Client: The target is methionine aminopeptidase from Aurantimonas: MTDDEAAAEERNETLIAERGERAIYRFESKKPDGIWLTMYRGQDRIRMPDGRDIEAPAHPTFASEDQAREWLDARED

The starting antibody Fv, numbered sequentially along each chain, is: VH: QVQLVQSGAEVKKPGSSVKVSCKASGYTFTKYYISWVRQAPGQGLEWIGGIIVSVGYANYNAKFQGRVTITVDKSTTTAYMELSSLRSEDTAVYFCARKPMRKVPSAMDVWGQGTTVTVSS VL: DIQMTQSPSSLSASVGDRVTITCKASQSIGVNLAWYQQKPGKAPKFLIYAASTRASGVPDRFSGSGSGTDFTLTISSLQPEDFATYFCQQSFGLPFTFGQGTKLEIK

Here is the predicted structure of the unmutated complex.
């Protein structure tokens, strides 16, 4: 069992919006029954001292664009 | 085979430190986050912290207040967790677990076997 | 920090029973909830992510549901190997936090 085999099938990831270190994406995820569902992902980025941006380990998933945009606007740092 | 193998049981005195290792195999080590989670006897699970392996960036639960250090050695595909100023309340089984950095599943999908740390006077 | 509260703390059931375990978050976490199974002396085993999606190899009798603050894990027909402790975990943000566990015992 490799990490490639454990990952759920996803497709069509598209950047929707960014605000500061946060971004939201739309994507499709294949459920076990074979149906593709549209979902949304939040992504925080961390700026390293050397100037690189890396993805934070928490990447929340949302069922709607409105929920993702609420998360994007609710930034607490 | 994806596998996380931890170092053996430790018996420690209060005030000392313990360093637990977690050797990864069977997957691309740098694509994952490694979490450390502990479980005191008869209790639930508590997240200690973790590390973004690719860059060596660690996150800590504030409850451990500078007592924990998490590191990785990419050349040996091994993660380490060191907990200092040990108290009897630190007696627990300590687990490492991997979590995908990108995409789903957003969960700790493979766990090490656990390392029992006993802190006794 | 997001607190996760499970109920019941323990539960007795027979092989073949339908069992429901609940998990409540102290704030909305969307669908960012995982479930784990743990047997005595063993590490937790990953069961479900995103509230309802089964991990590879997990039997169909395990199902998860919920969003926001209220989540359930259902085992539709208990098998002997299902007697274990079950934990929920929020994956919404750091620090990652777990419910206190639900011990499922044979009646």

Consultant: All structures and outcomes here come from comparing computed predictions, not from measurements.

Client: Heavy-chain K103T: good idea or bad idea for binding?

Consultant: Neither, really. Predicted binding holds steady. The lysine, in CDR-H3, rests against target E10, while the shorter threonine only grazes target E10 and R41. A positive charge beside a glutamate looks useful, but no salt bridge is modelled, which may be why it is dispensable. The starting design remains the baseline.

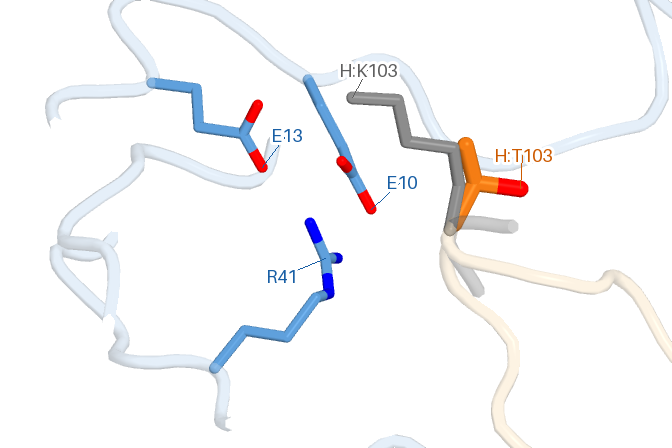
Heavy-chain K103T near target E10, E13 and R41, with the old side chain gray, the new one orange and target residues blue. The close-ups each come from a single predicted structure, whose polar contacts are dashed; only those that persist from model to model count as bonds in the text.

Client: Evaluate heavy-chain Y32A: better binder, worse binder, or equivalent?

Consultant: Equivalent, by prediction. This CDR-H1 tyrosine only brushes target D3, and alanine makes no lasting contact. The ring seems to contribute little to the interface, and the baseline stands.

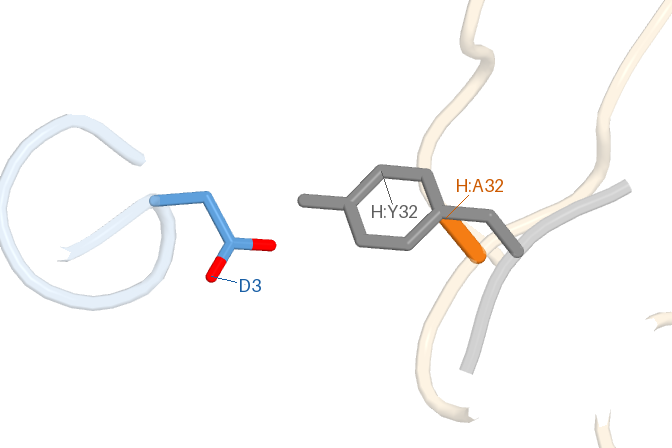
Heavy-chain Y32A, shown with target D3.

Client: Which direction does affinity move with heavy-chain K103Q?

Consultant: Nowhere; predicted affinity stays put. Glutamine trades the lysine's packing against target E10 for glancing contacts with target E10, R41 and H59. As with threonine, losing the charge and the packing has no evident cost. The baseline keeps lysine.

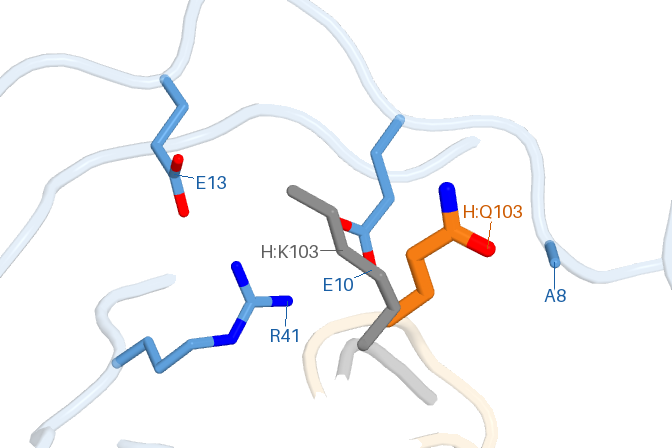
Heavy-chain K103Q, shown with target A8, E10, E13 and R41.

Client: Tell me if heavy-chain V104L compromises binding.

Consultant: It doesn't; it strengthens predicted binding. The valine, in CDR-H3, hydrogen-bonds to target E10 through its backbone. Leucine keeps that bond, adds a backbone-to-backbone hydrogen bond with target A8, and packs against F27 on a target strand. Its extra reach probably brings a hydrophobic tip to the aromatic ring while letting the loop settle. This design becomes the baseline.

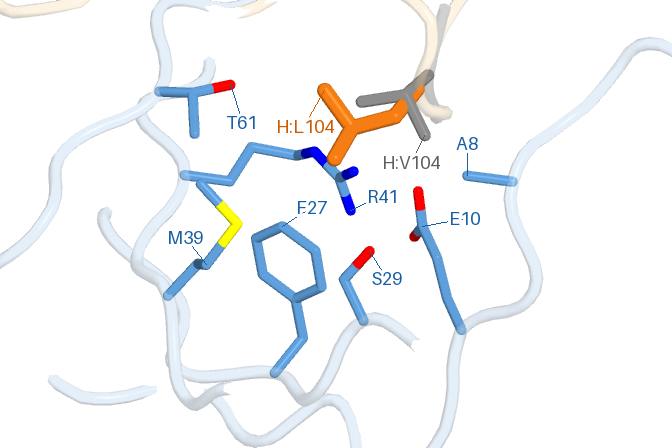
Heavy-chain V104L amid target residues including A8, E10, F27 and M39.

Client: What outcome would you anticipate from heavy-chain L104I?

Consultant: A decline in predicted binding. Isoleucine lies against target E10 but loses the hydrogen bonds to target A8 and E10, along with the contact with target F27. The two side chains are isomers, so shape is the likely cause: isoleucine, like valine, branches right beside the backbone. Leucine stays.

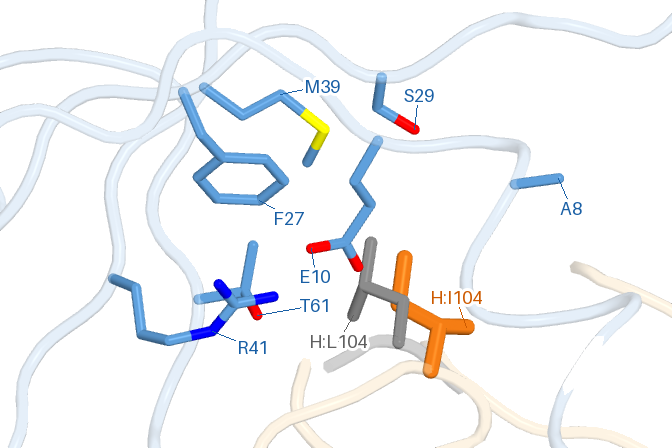
Heavy-chain L104I amid target residues including A8, E10, F27 and M39.

Client: Is heavy-chain Y33R a good idea or a bad one?

Consultant: A bad idea; predicted binding drops. The CDR-H1 tyrosine packs against target P57. Arginine does too, and even hydrogen-bonds to that proline's backbone, while heavy-chain Y57 and N59 gain contact with the same residue. However, heavy-chain K99 loses its hydrogen bond to target P57, and heavy-chain M101 loses its packing there. Arginine seems to displace CDR-H3 contacts worth more than those it brings. The baseline keeps tyrosine.

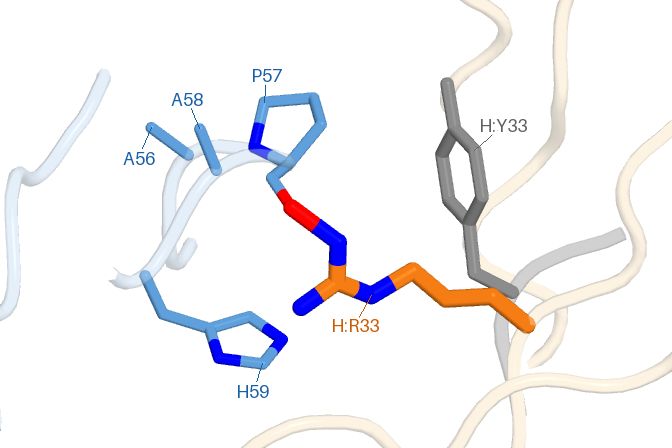
Heavy-chain Y33R, shown with target A56, P57, A58 and H59.

Client: Does heavy-chain S106D give a better, worse or equivalent binder?

Consultant: A better binder, as modelled. The serine, in CDR-H3, has no consistent contact with the target, and aspartate only skims target T61. So faint a contact doesn't explain the gain, though the charge might influence how the loop sits. The mutation joins the baseline.

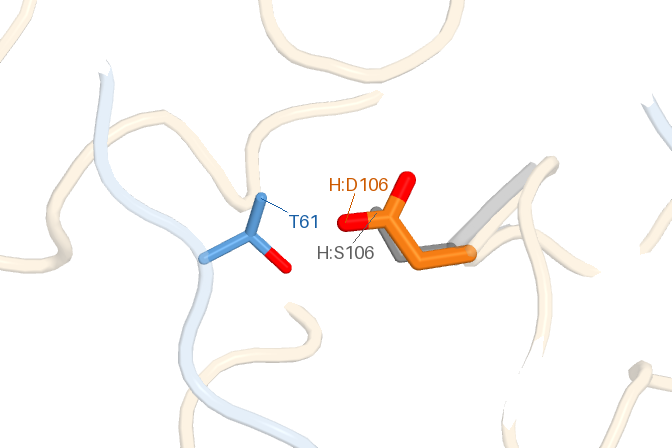
Heavy-chain S106D, shown with target T61.

Client: Which way does affinity go with heavy-chain L104V on this baseline?

Consultant: Sharply downward, in the prediction. Valine keeps the backbone hydrogen bond to target E10 and packs against target A8, but gives up the hydrogen bond with that alanine and leucine's contacts with target F27 and M39. Heavy-chain D106 gains packing against target H59, which does not make up the loss. Reaching the hydrophobic strand residues again appears to matter, so leucine stays.

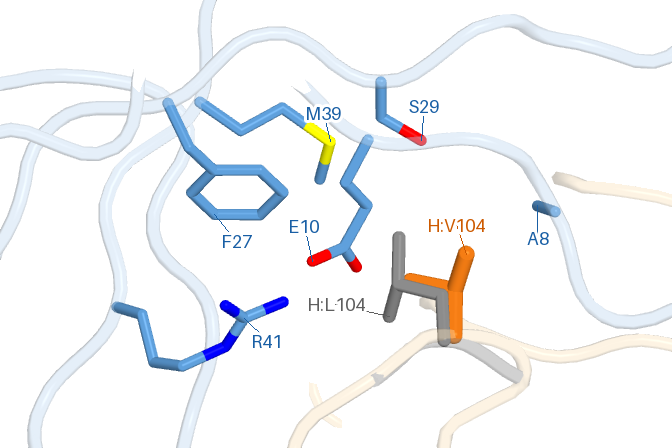
Heavy-chain L104V amid target residues including A8, E10, F27 and M39.

Client: Does light-chain S91L compromise binding?

Consultant: No, it is predicted to strengthen it. The CDR-L3 serine lightly touches target A58 and H59, whereas leucine has no steady contact of its own. The gains appear elsewhere: heavy-chain D106 packs against target H59, and light-chain F96 against target P57. Leucine may act indirectly, filling space within the antibody and positioning its neighbours. This design is the new baseline.

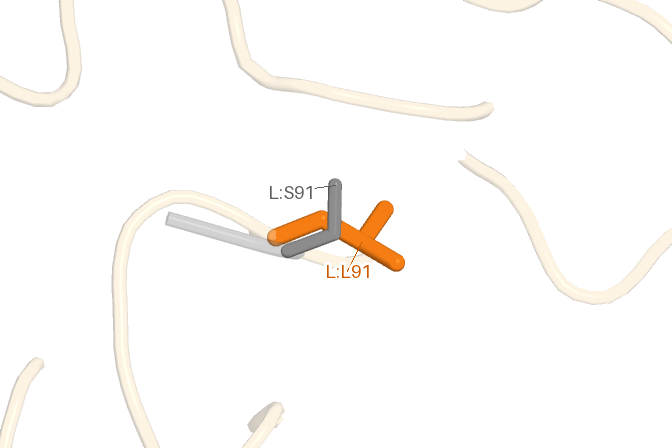
Light-chain S91L, with no target residue close enough to be drawn.

Client: What would you anticipate from light-chain S52G?

Consultant: Essentially no change in predicted binding. Neither residue engages the target from this CDR-L2 position. The backbone hydrogen bond between heavy-chain L104 and target A8 disappears without evident cost, suggesting that this bond alone does not account for leucine's advantage. The baseline keeps serine.

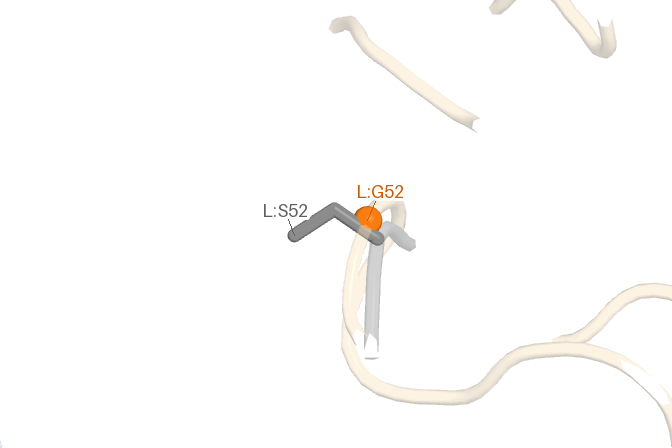
Light-chain S52G, with no target residue near enough to appear.

Client: Light-chain N32F: good idea or bad idea?

Consultant: Bad idea; predicted binding falls steeply. The CDR-L1 asparagine packs against target P60 and T61 and hydrogen-bonds to the latter's backbone. Phenylalanine lies against target H59, P60 and T61 but cannot form that bond.

CDR-H3 is affected too. Heavy-chain K99 and P100 lose their hydrogen bonds to target H59, and heavy-chain R102 loses its bond to target Y25, although heavy-chain M101 gains a backbone bond to target H59. The bulky ring probably disturbs a polar network that both chains share. Asparagine stays.

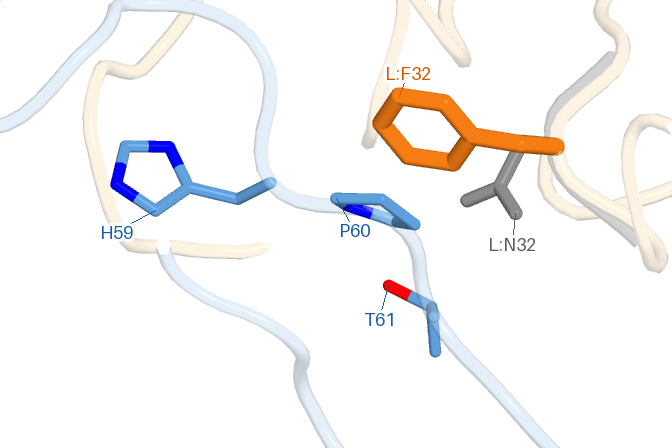
Light-chain N32F, shown with target H59, P60 and T61.

Client: How does light-chain F92Y rate: better, worse or equivalent?

Consultant: Equivalent in predicted binding. Either ring at this CDR-L3 position nestles against target P60, F62 and W71. That nonpolar patch seems to suit an aromatic side chain and to tolerate the added hydroxyl without rewarding it. The baseline is unchanged.

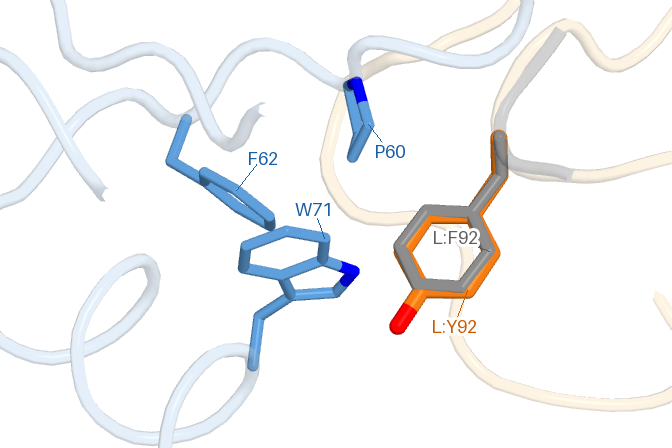
Light-chain F92Y, shown with target P60, F62 and W71.

Client: Where does affinity move with heavy-chain I52P?

Consultant: Downward, by prediction. The CDR-H2 isoleucine packs against target P57, and the substituted proline loses that contact. Heavy-chain N59 picks up contact with target P57, but heavy-chain V55 and Y57 lose their packing against target M48 and I46, respectively. The hydrogen bond from heavy-chain R102 to target Y25 also goes. Proline's constrained backbone may reshape CDR-H2 and loosen its fit to the hydrophobic strands. Isoleucine stays.

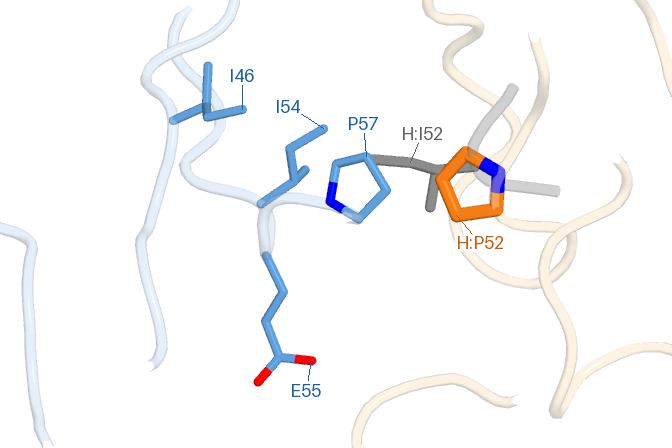
Heavy-chain I52P, shown with target I46, I54, E55 and P57.

Client: Tell me whether light-chain G30A compromises binding.

Consultant: It doesn't; modelled binding improves. The CDR-L1 glycine makes no stable contact, while alanine packs against target F62 and neighbouring light-chain V31 comes to rest on target T61. The methyl group offers the aromatic ring a small nonpolar surface, and replacing glycine may also steady the loop. This mutation is carried into the baseline.

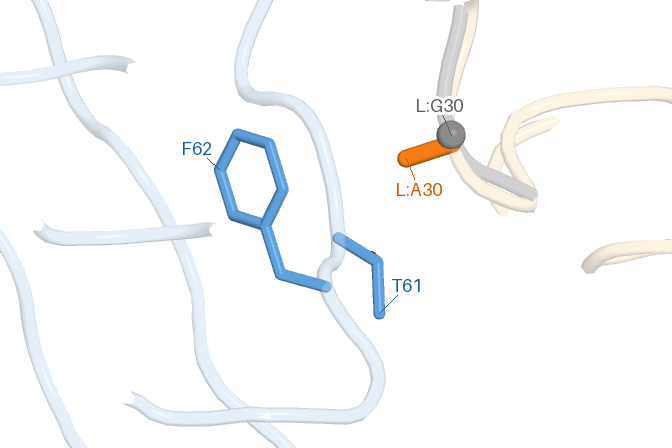
Light-chain G30A, shown with target T61 and F62.

Client: What would you expect from heavy-chain L104R?

Consultant: A decline in computed binding. Arginine merely brushes target A7, losing leucine's hydrogen bonds to target A8 and E10 and its packing against target F27. Heavy-chain R102 also loses its hydrogen bonds to target Y25 and H59 and its packing against target Q43, though heavy-chain M101 gains a backbone bond to target H59. Despite the acidic residues nearby, a long charged side chain seems poorly suited to the spot leucine fills. The baseline keeps leucine.

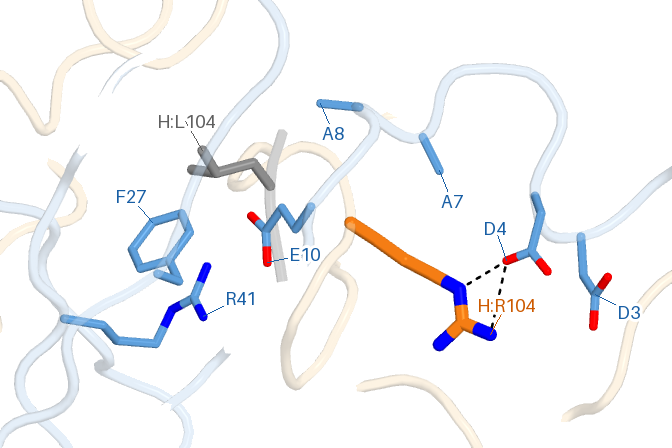
Heavy-chain L104R amid target residues including A7, A8, E10 and F27.

Client: Which design is best overall?

Consultant: The one combining heavy-chain V104L and S106D with light-chain S91L and G30A. Its predicted binding is far better than the starting design's, and its interface is modelled with confidence. Its sequence is: VH: QVQLVQSGAEVKKPGSSVKVSCKASGYTFTKYYISWVRQAPGQGLEWIGGIIVSVGYANYNAKFQGRVTITVDKSTTTAYMELSSLRSEDTAVYFCARKPMRKLPDAMDVWGQGTTVTVSS VL: DIQMTQSPSSLSASVGDRVTITCKASQSIAVNLAWYQQKPGKAPKFLIYAASTRASGVPDRFSGSGSGTDFTLTISSLQPEDFATYFCQQLFGLPFTFGQGTKLEIK

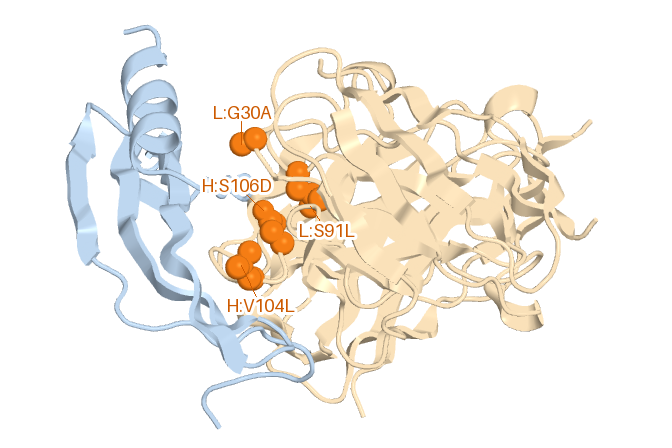
The whole final complex, with the target pale blue, the binder pale orange and side chains that differ from the start as orange spheres.

Client: What does this target want from a binder?

Consultant: The predictions favor a grip by both chains on the target loop from P57 to F62. Heavy-chain Y33, I52 and M101 and light-chain L94 and F96 surround target P57 with aromatic and nonpolar side chains. Heavy-chain K99 and the small polar light-chain N32 supply hydrogen bonds. Around target F62, the preference is for alanine over glycine at light-chain 30, with phenylalanine or tyrosine at light-chain 92.

Beyond that loop, they favor leucine at heavy-chain 104, reaching target F27. Heavy-chain Y57 covers target I46, M48 and I54, and heavy-chain R102 forms salt bridges with target E13 and E55, though no mutation tests either directly. Aspartate at heavy-chain 106 and leucine at light-chain 91 help, possibly indirectly. Heavy-chain 32 and 103 and light-chain 52 tolerate the mutations tried.

The predictions disfavor valine, isoleucine or arginine at heavy-chain 104, arginine at heavy-chain 33, proline at heavy-chain 52 and phenylalanine at light-chain 32. In general, they favor added packing that leaves the surrounding hydrogen bonds intact.